The target is FK506-binding protein 1A from leotiomyceta, a member of a well-known family of prolyl isomerases.

Target sequence: MTIPQLDGLQIEVQQEGQGTRETRRGDNVDVHYKGVLTSGKKFDASYDRGEPLNFTVGQGQVIKGWDEGLLGMKIGEKRKLTIAPHLAYGNRAVGGIIPANSTLIFETELVGIKGVQKGE

The binder is a 116-residue nanobody that starts as: EVQLVESGGGLVQPGRSLTLSCAASGFTVDSALMGWYRQAPGKQRELVAAIVWERHYYADSVKGRFTISRDNAKNSIYLQMNSLRPEDTALYYCAAQLLPHLRIYWGQGTQVTVSS

The two are predicted to dock like this:
């Protein structure tokens, strides 16, 4: 499975995962992350909550840059995602904290895929 | 499940103060973008104040009069509203967003009426 190529999504693998099983659309996943603006200001981090974010990939539960940028990941893999506004929140400001038309940078770690053992 | 329950609304005279509370369950308030929104009759819902991490946001119309705060031990946020004006009359909603989720969770709202 190849990493999809989208205009406005930059993916940098920072740490290889284990096994051969890669994420695909419909997988229920647990993901640790840190999110920052291009200025370096942090707007969220799952590590501070002590638990990863759980969601189903490819179903519009999260911003498009995540639904596409987290495909083809192996458990334990870490990726840096640089996500243009049209793949994030677009021209809408979020809670006065993320300005309109913001590029978002996420450092992500795939913690698990439901029903999949580490190393598969 | 995520739930937000607002309280503390009521009828007050101009110039007085009121404190709104929002009790959260299903997540911790220090891990979400938390906000207070309001909607006056015939108007669009507008963001009044928000808090995430060490950062606060206030709409220009309420700066210097309203203060948002967070109490992690009670898993709650508050809106202290001072120097209330008739223009502050609205249904006030607590909101939460766990970024990068697209969904925003809303409370039921609590009515604030500022009138002589």
């Amino acid at each position: 499975m190849t990493i999809p190529q989208l205009d406005g999504l930059q993916i940098e693998v920072q740490q290889e995962g284990q096994g051969t099983r890669e994420t695909r659309r419909g997988d229920n996943v647990d993901v640790h992350y840190k999110g920052v603006l291009t200025s370096g200001k942090k707007f969220d981090a799952s590590y501070d909550r002590g638990e990863p974010l759980n969601f189903t990939v490819g179903q519009g539960q999260v911003i498009k840059g995540w639904d596409e940028g987290l495909l083809g990941m192996k458990i334990g893999e870490k990726r840096k995602l640089t996500i243009a506004p049209h793949l994030a929140y677009g021209n809408r400001a979020v809670g006065g904290i993320i300005p309109a038309n913001s590029t978002l940078i996420f450092e992500t770690e795939l913690v698990g895929i439901k029903g999949v053992q580490k190393g598969e | 499940e995520v739930q937000l329950v607002e309280s503390g609304g009521g009828l007050v005279q101009p110039g007085r103060s009121l404190t709104l509370s929002c009790a959260a369950s299903g997540f911790t308030v220090d891990s979400a973008l938390m906000g207070w929104y309001r909607q006056a009759p015939g108007k669009q819902r507008e963001l009044v104040a928000a808090i995430v991490w060490e950062r606060h946001y206030y709409a220009d119309s309420v700066k210097g009069r309203f203060t948002i705060s967070r109490d992690n031990a009670k898993n709650s946020i508050y809106l202290q509203m001072n120097s209330l004006r008739p223009e502050d009359t609205a249904l006030y909603y607590c909101a939460a967003q766990l970024l990068p989720h697209l969904r925003i969770y809303w409370g039921q709202g609590t009515q604030v009426t500022v009138s002589s």

The site is a hydrophobic pocket lined by target Y33, V62, I63, W66, Y89 and F106. Around it lie a charge-rich stretch from K41 to E51, a strand carrying L53 to F55, and a loop from V94 to I98. The binder's CDR3 occupies the pocket, while CDR1 and CDR2 meet its surroundings. Numbering runs sequentially along each chain and follows no antibody scheme.

All structures and binding changes here are computed by a predictive model, not measured. Each trial makes one replacement in the binder and is compared with the best design so far. Only improvements carry forward.

Trial 1 is W53G, and its predicted effect on binding is negative. This CDR2 tryptophan rests against target K42 and D48, and with glycine the binder cannot be placed reliably. The broad ring probably supplies a contact surface that glycine, having no side chain, cannot offer.

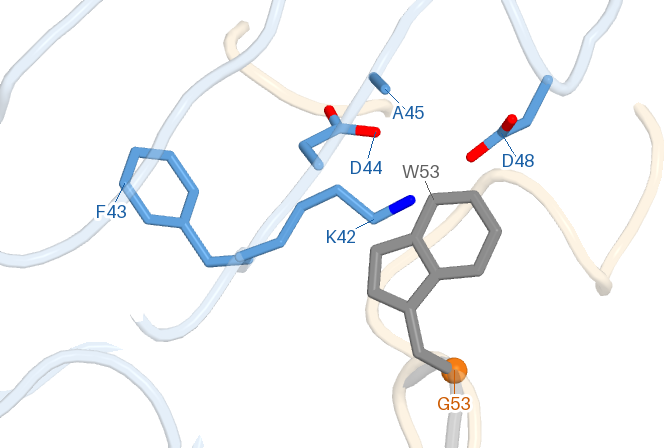
W53G near target K42 and D48, with the old side chain gray, the new residue orange and target residues blue. Each close-up shows one of several predicted models, with close polar atoms joined by dashes; the text follows the consensus of the predictions, so the two can differ.

Trial 2, R55V, is classed as neutral for predicted affinity. The CDR2 arginine hydrogen-bonds to the backbone of target K42 and touches I97. Valine keeps only the I97 contact, suggesting that arginine's bond brings little net benefit.

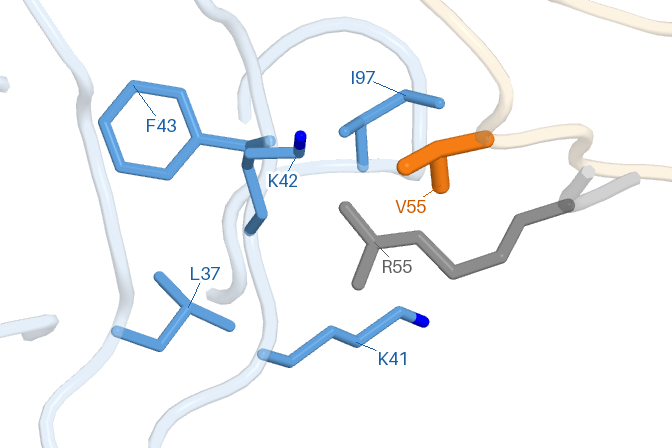
R55V beside target K42 and I97.

In trial 3, introducing L102R leaves modelled affinity about the same. Arginine loses leucine's contact with target Y89 but still meets V62 and I63. The hydrogen bond to target Q61 also survives: it joins two backbones, which may explain the tolerance.

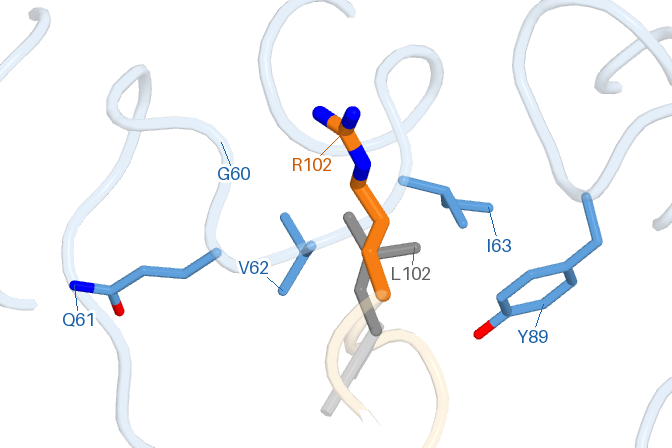
L102R with target Q61, V62, I63 and Y89.

The computed effect of Y57T, trial 4, is neutral. Both side chains lie against target G96, so this CDR2 contact apparently needs no aromatic ring.

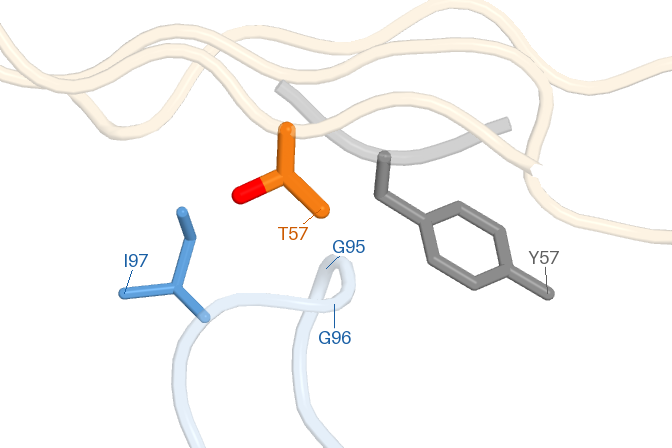
Y57T next to target G95, G96 and I97.

Trial 5, L33I, is predicted to be affinity-reducing. The CDR1 leucine sits against target V94, G95 and I97, whereas the variant has no dependable placement. Isoleucine is similarly hydrophobic but branches nearer the backbone, so shape is the likely difficulty.

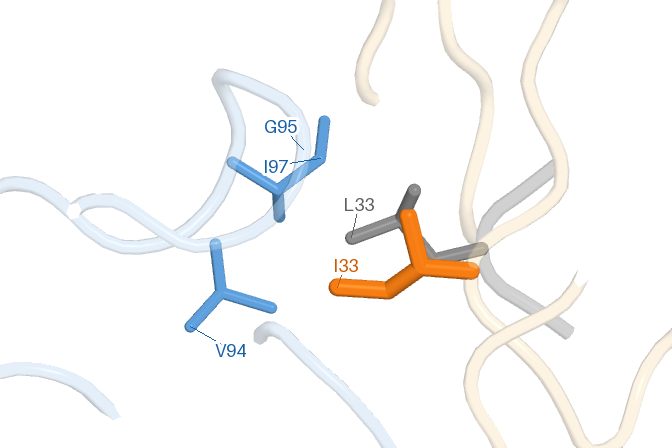
L33I facing target V94, G95 and I97.

In trial 6, introducing L99D greatly decreases predicted affinity. This CDR3 leucine touches target Y89 and hydrogen-bonds through its backbone to target Y33. The variant's arrangement is uncertain, but a plausible cost is stripping water from a carboxylate at a hydrophobic pocket, near the acidic target D44.

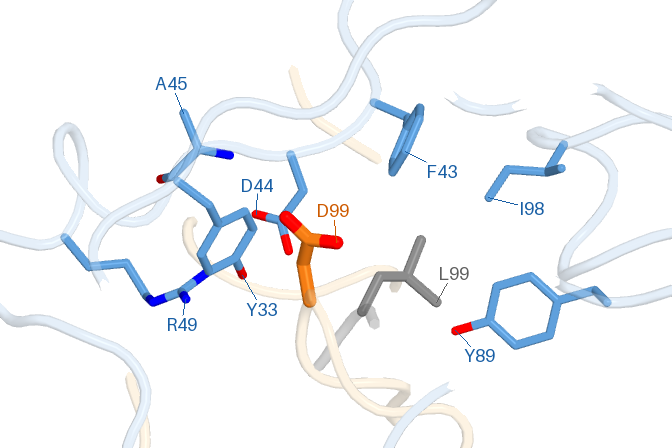
L99D among target Y33, F43, D44 and Y89.

Trial 7 is H101K, and its predicted effect on binding is strongly positive. Both residues touch target L53 and bond through their backbone to Y89. Histidine also touches target V62 and bonds to the Q61 backbone; lysine trades these for a hydrogen bond to the backbone of target N54. Its long, flexible chain probably brings the amine to a better partner. H101K carries forward.

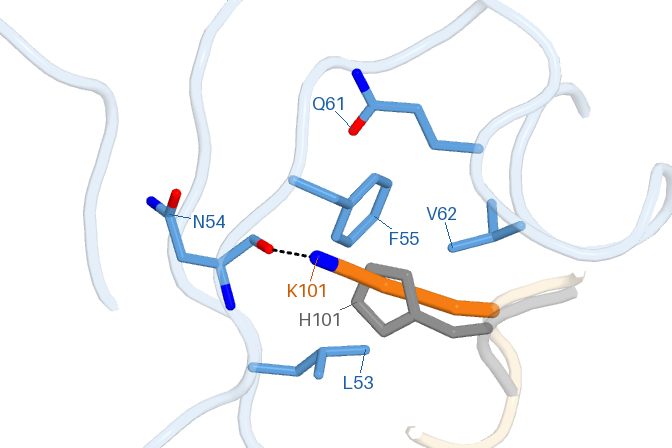
H101K with target L53, N54, Q61 and V62.

Trial 8, K101F, rates as affinity-reducing in the prediction. Phenylalanine touches target L53, F55, Q61 and V62, but its ring cannot make the bond to N54. Extra nonpolar contact seems a poor exchange for that polar link.

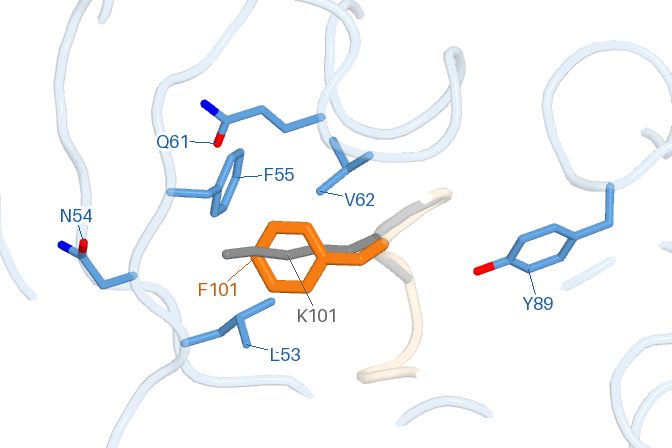
K101F near target L53, N54, F55 and V62.

In trial 9, introducing L98K increases predicted affinity. Both CDR3 side chains lean on target L53, so that contact does not explain the gain. Attraction between lysine and nearby target E51 is one possibility. L98K joins H101K in the best design so far.

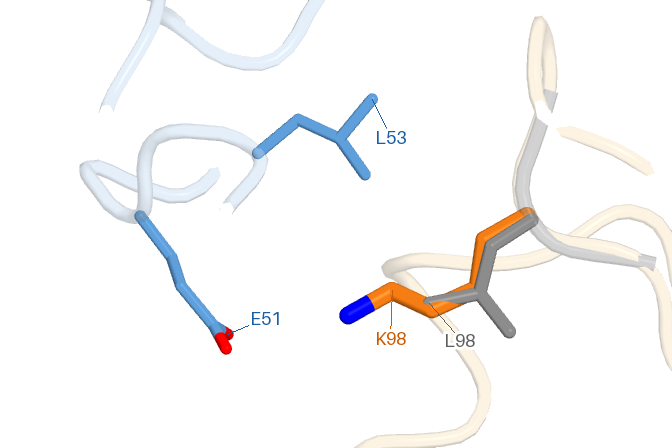
L98K beside target E51 and L53.

The modelled effect of P100Y, trial 10, is strongly negative. Proline nestles against target I63, W66 and F106, while its backbone bonds to I63 and Y89. Tyrosine yields no trustworthy complex. It is probably too bulky, and it also removes the ring constraint that may shape the CDR3 tip.

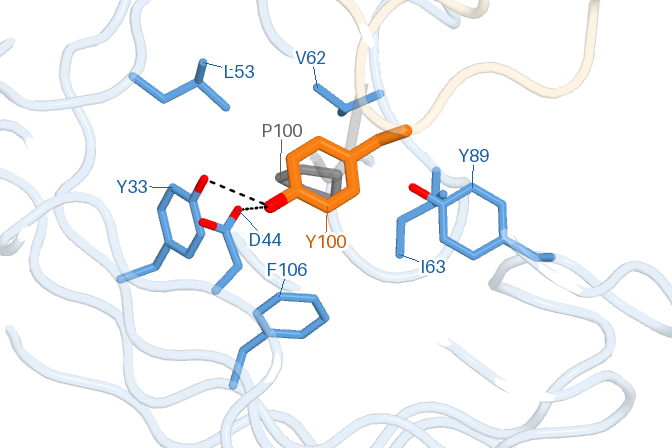
P100Y among target I63, Y89 and F106.

Trial 11, K101A, is computed to be affinity-reducing. Alanine keeps the backbone bond to target Y89 but reaches neither L53 nor N54. Binder L33 and A50 also lose touch with target G95. The backbone alone appears unable to do lysine's job.

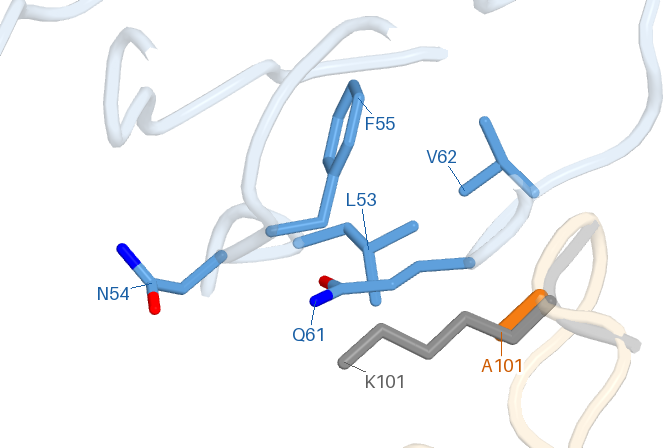
K101A opposite target L53 and N54.

In trial 12, introducing K101W lowers expected affinity. Tryptophan covers the same target residues as phenylalanine and likewise lacks the bond to target N54, while binder K98 loses contact with target L53. Small and large substitutes thus both point to the value of lysine's amine.

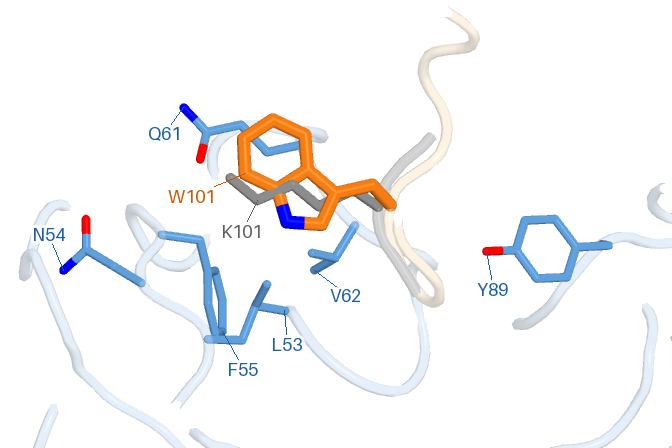
K101W with target L53, F55, Q61 and V62.

Trial 13 is S31L, and its predicted effect on binding is negative. Either CDR1 residue touches target R49. Elsewhere, binder W53 loses a hydrogen bond to target D48, while binder R55 gains one to the target K42 backbone. The cost may therefore be indirect, with the bulkier leucine shifting CDR2's fit.

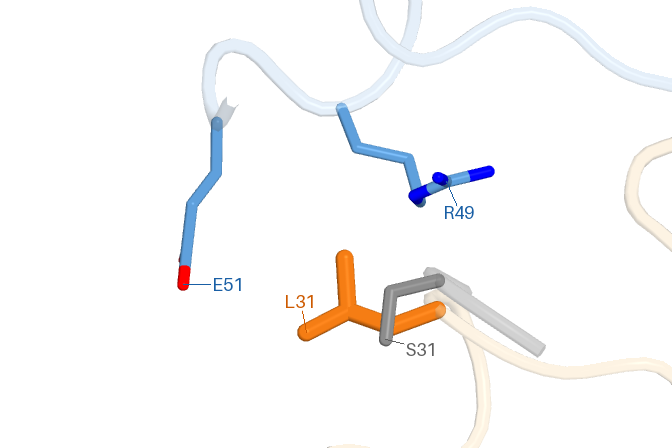
S31L beside target R49 and E51.

Trial 14, L99G, is predicted to be strongly affinity-reducing. This position's backbone bond switches from target Y33 to Y89, and its side-chain contact disappears. Binder P100 loses its links to target Y89 and F106, and binder W53 its bond to target D48. Leucine probably helps seat the neighbouring proline in a way flexible glycine cannot.

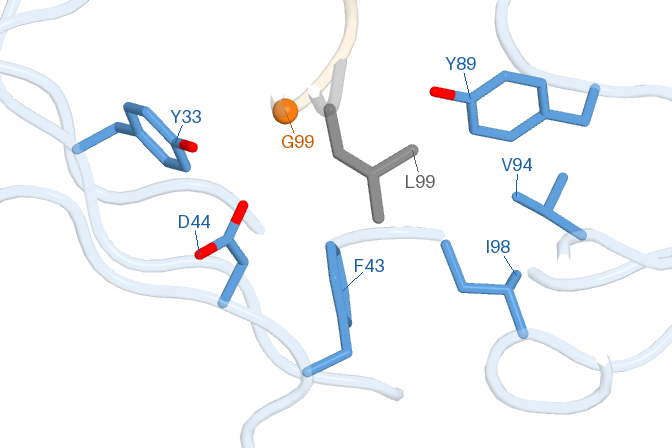
L99G near target Y33, F43 and Y89.

In trial 15, introducing R55N raises modelled affinity. In the best design so far, arginine only touches target I97. Asparagine keeps that contact and hydrogen-bonds to the backbones of target K42 and F43. Binder W53 gains contact with target D44 and A45, although binder L99 parts from target Y89. The short amide seems to let CDR2 settle closer, and R55N carries forward.

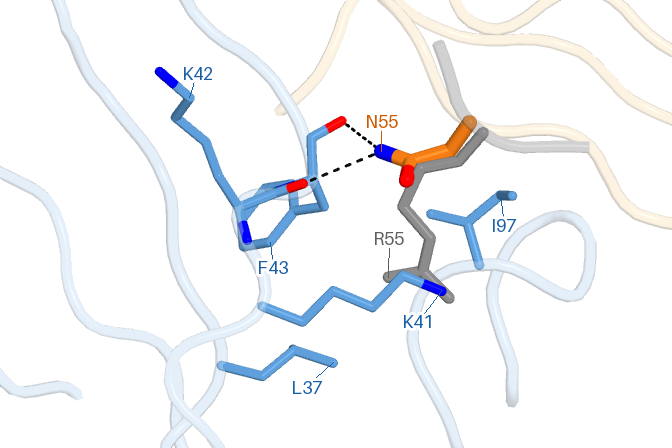
R55N alongside target K42, F43 and I97.

The predicted effect of N55W, trial 16, is strongly negative. Tryptophan meets target K41 and retains the K42 bond, but gives up F43 and I97. Binder T28 also loses its hydrogen bond to target E51, and binder V52 its contact with target D44. The large ring likely disturbs the close fit that asparagine allows.

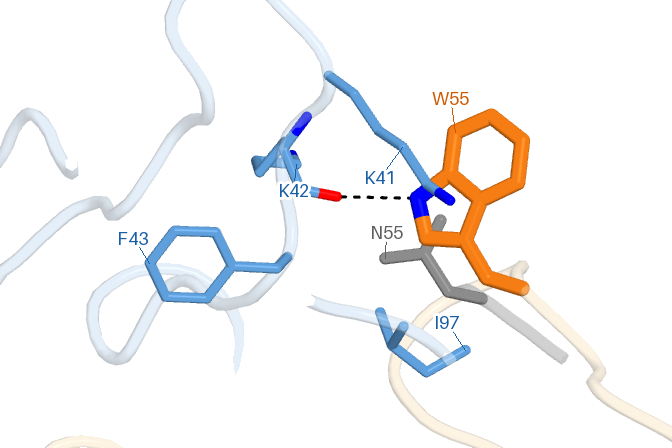
N55W with target K41, K42, F43 and I97.

Trial 17, L99Y, is modelled as strongly affinity-reducing. Tyrosine retains leucine's links to target Y33 and F43, adds contact with D44, Y89, V94 and I98, and bonds to the V94 backbone. However, binder L33 loses target I97, and binder W53 loses target D44 and A45. A larger residue can apparently gain contacts locally while prying others away.

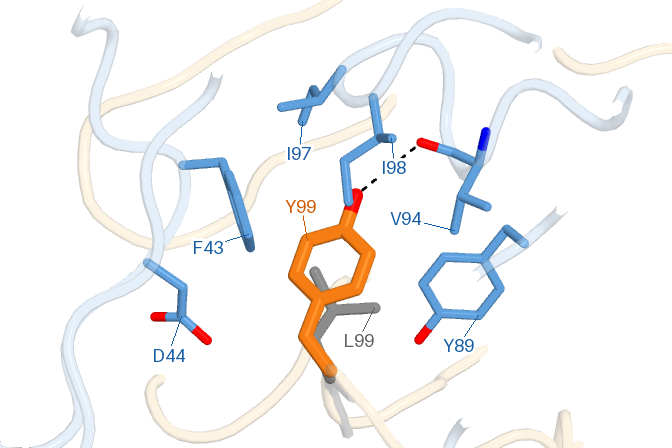
L99Y among target F43, D44, Y89, V94 and I98.

In trial 18, introducing Y57F leaves predicted affinity essentially unchanged. Either ring rests on target G96, so the hydroxyl seems dispensable. Tyrosine stays.

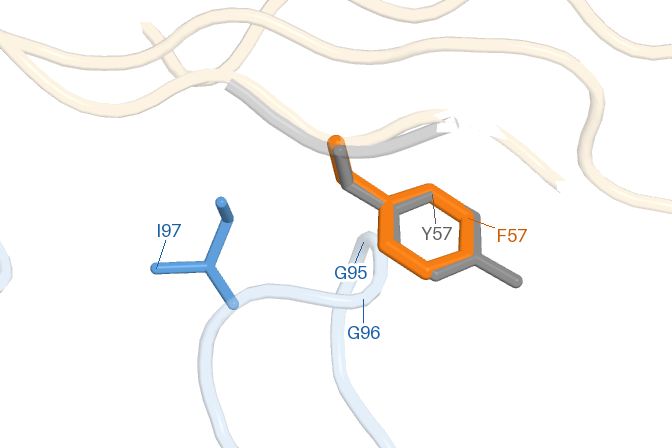
Y57F next to target G95, G96 and I97.

The best design overall carries R55N, L98K and H101K. It has a confidently modelled interface and is predicted to bind far better than the start.

Final sequence: EVQLVESGGGLVQPGRSLTLSCAASGFTVDSALMGWYRQAPGKQRELVAAIVWENHYYADSVKGRFTISRDNAKNSIYLQMNSLRPEDTALYYCAAQKLPKLRIYWGQGTQVTVSS

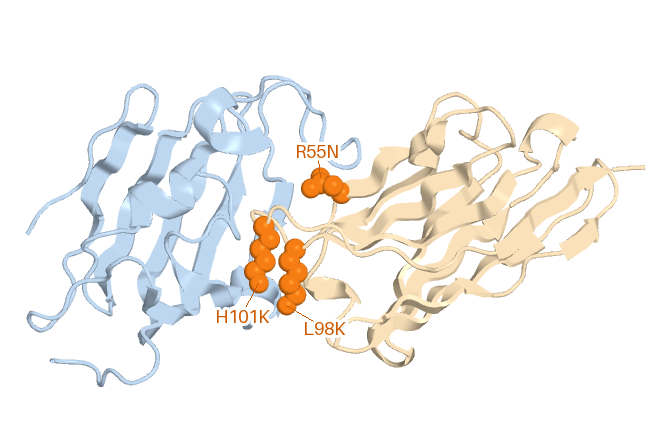
The whole final complex, with the target pale blue, the binder pale orange and the R55N, L98K and H101K side chains as orange spheres.

Against this target, the predictions favor a CDR3 with compact P100 in the pocket and a medium-sized hydrophobic residue, L99, beside it. They favor lysines on either side: in the final model, binder K98 forms a salt bridge with target E51, and binder K101 bonds to the backbone of target N54. Around the pocket, the preferred binder has a small residue at 31, leucine at 33, a broad ring at 53 and a short amide at 55 that can bond to the target backbone. Binder positions 57 and 102 tolerate the replacements tried.

The predictions argue against aspartate or glycine at 99, glycine at 53, isoleucine at 33, leucine at 31 and alanine at 101. They also disfavor large aromatic replacements at 55, 99, 100 and 101, even where the new ring touches more of the target.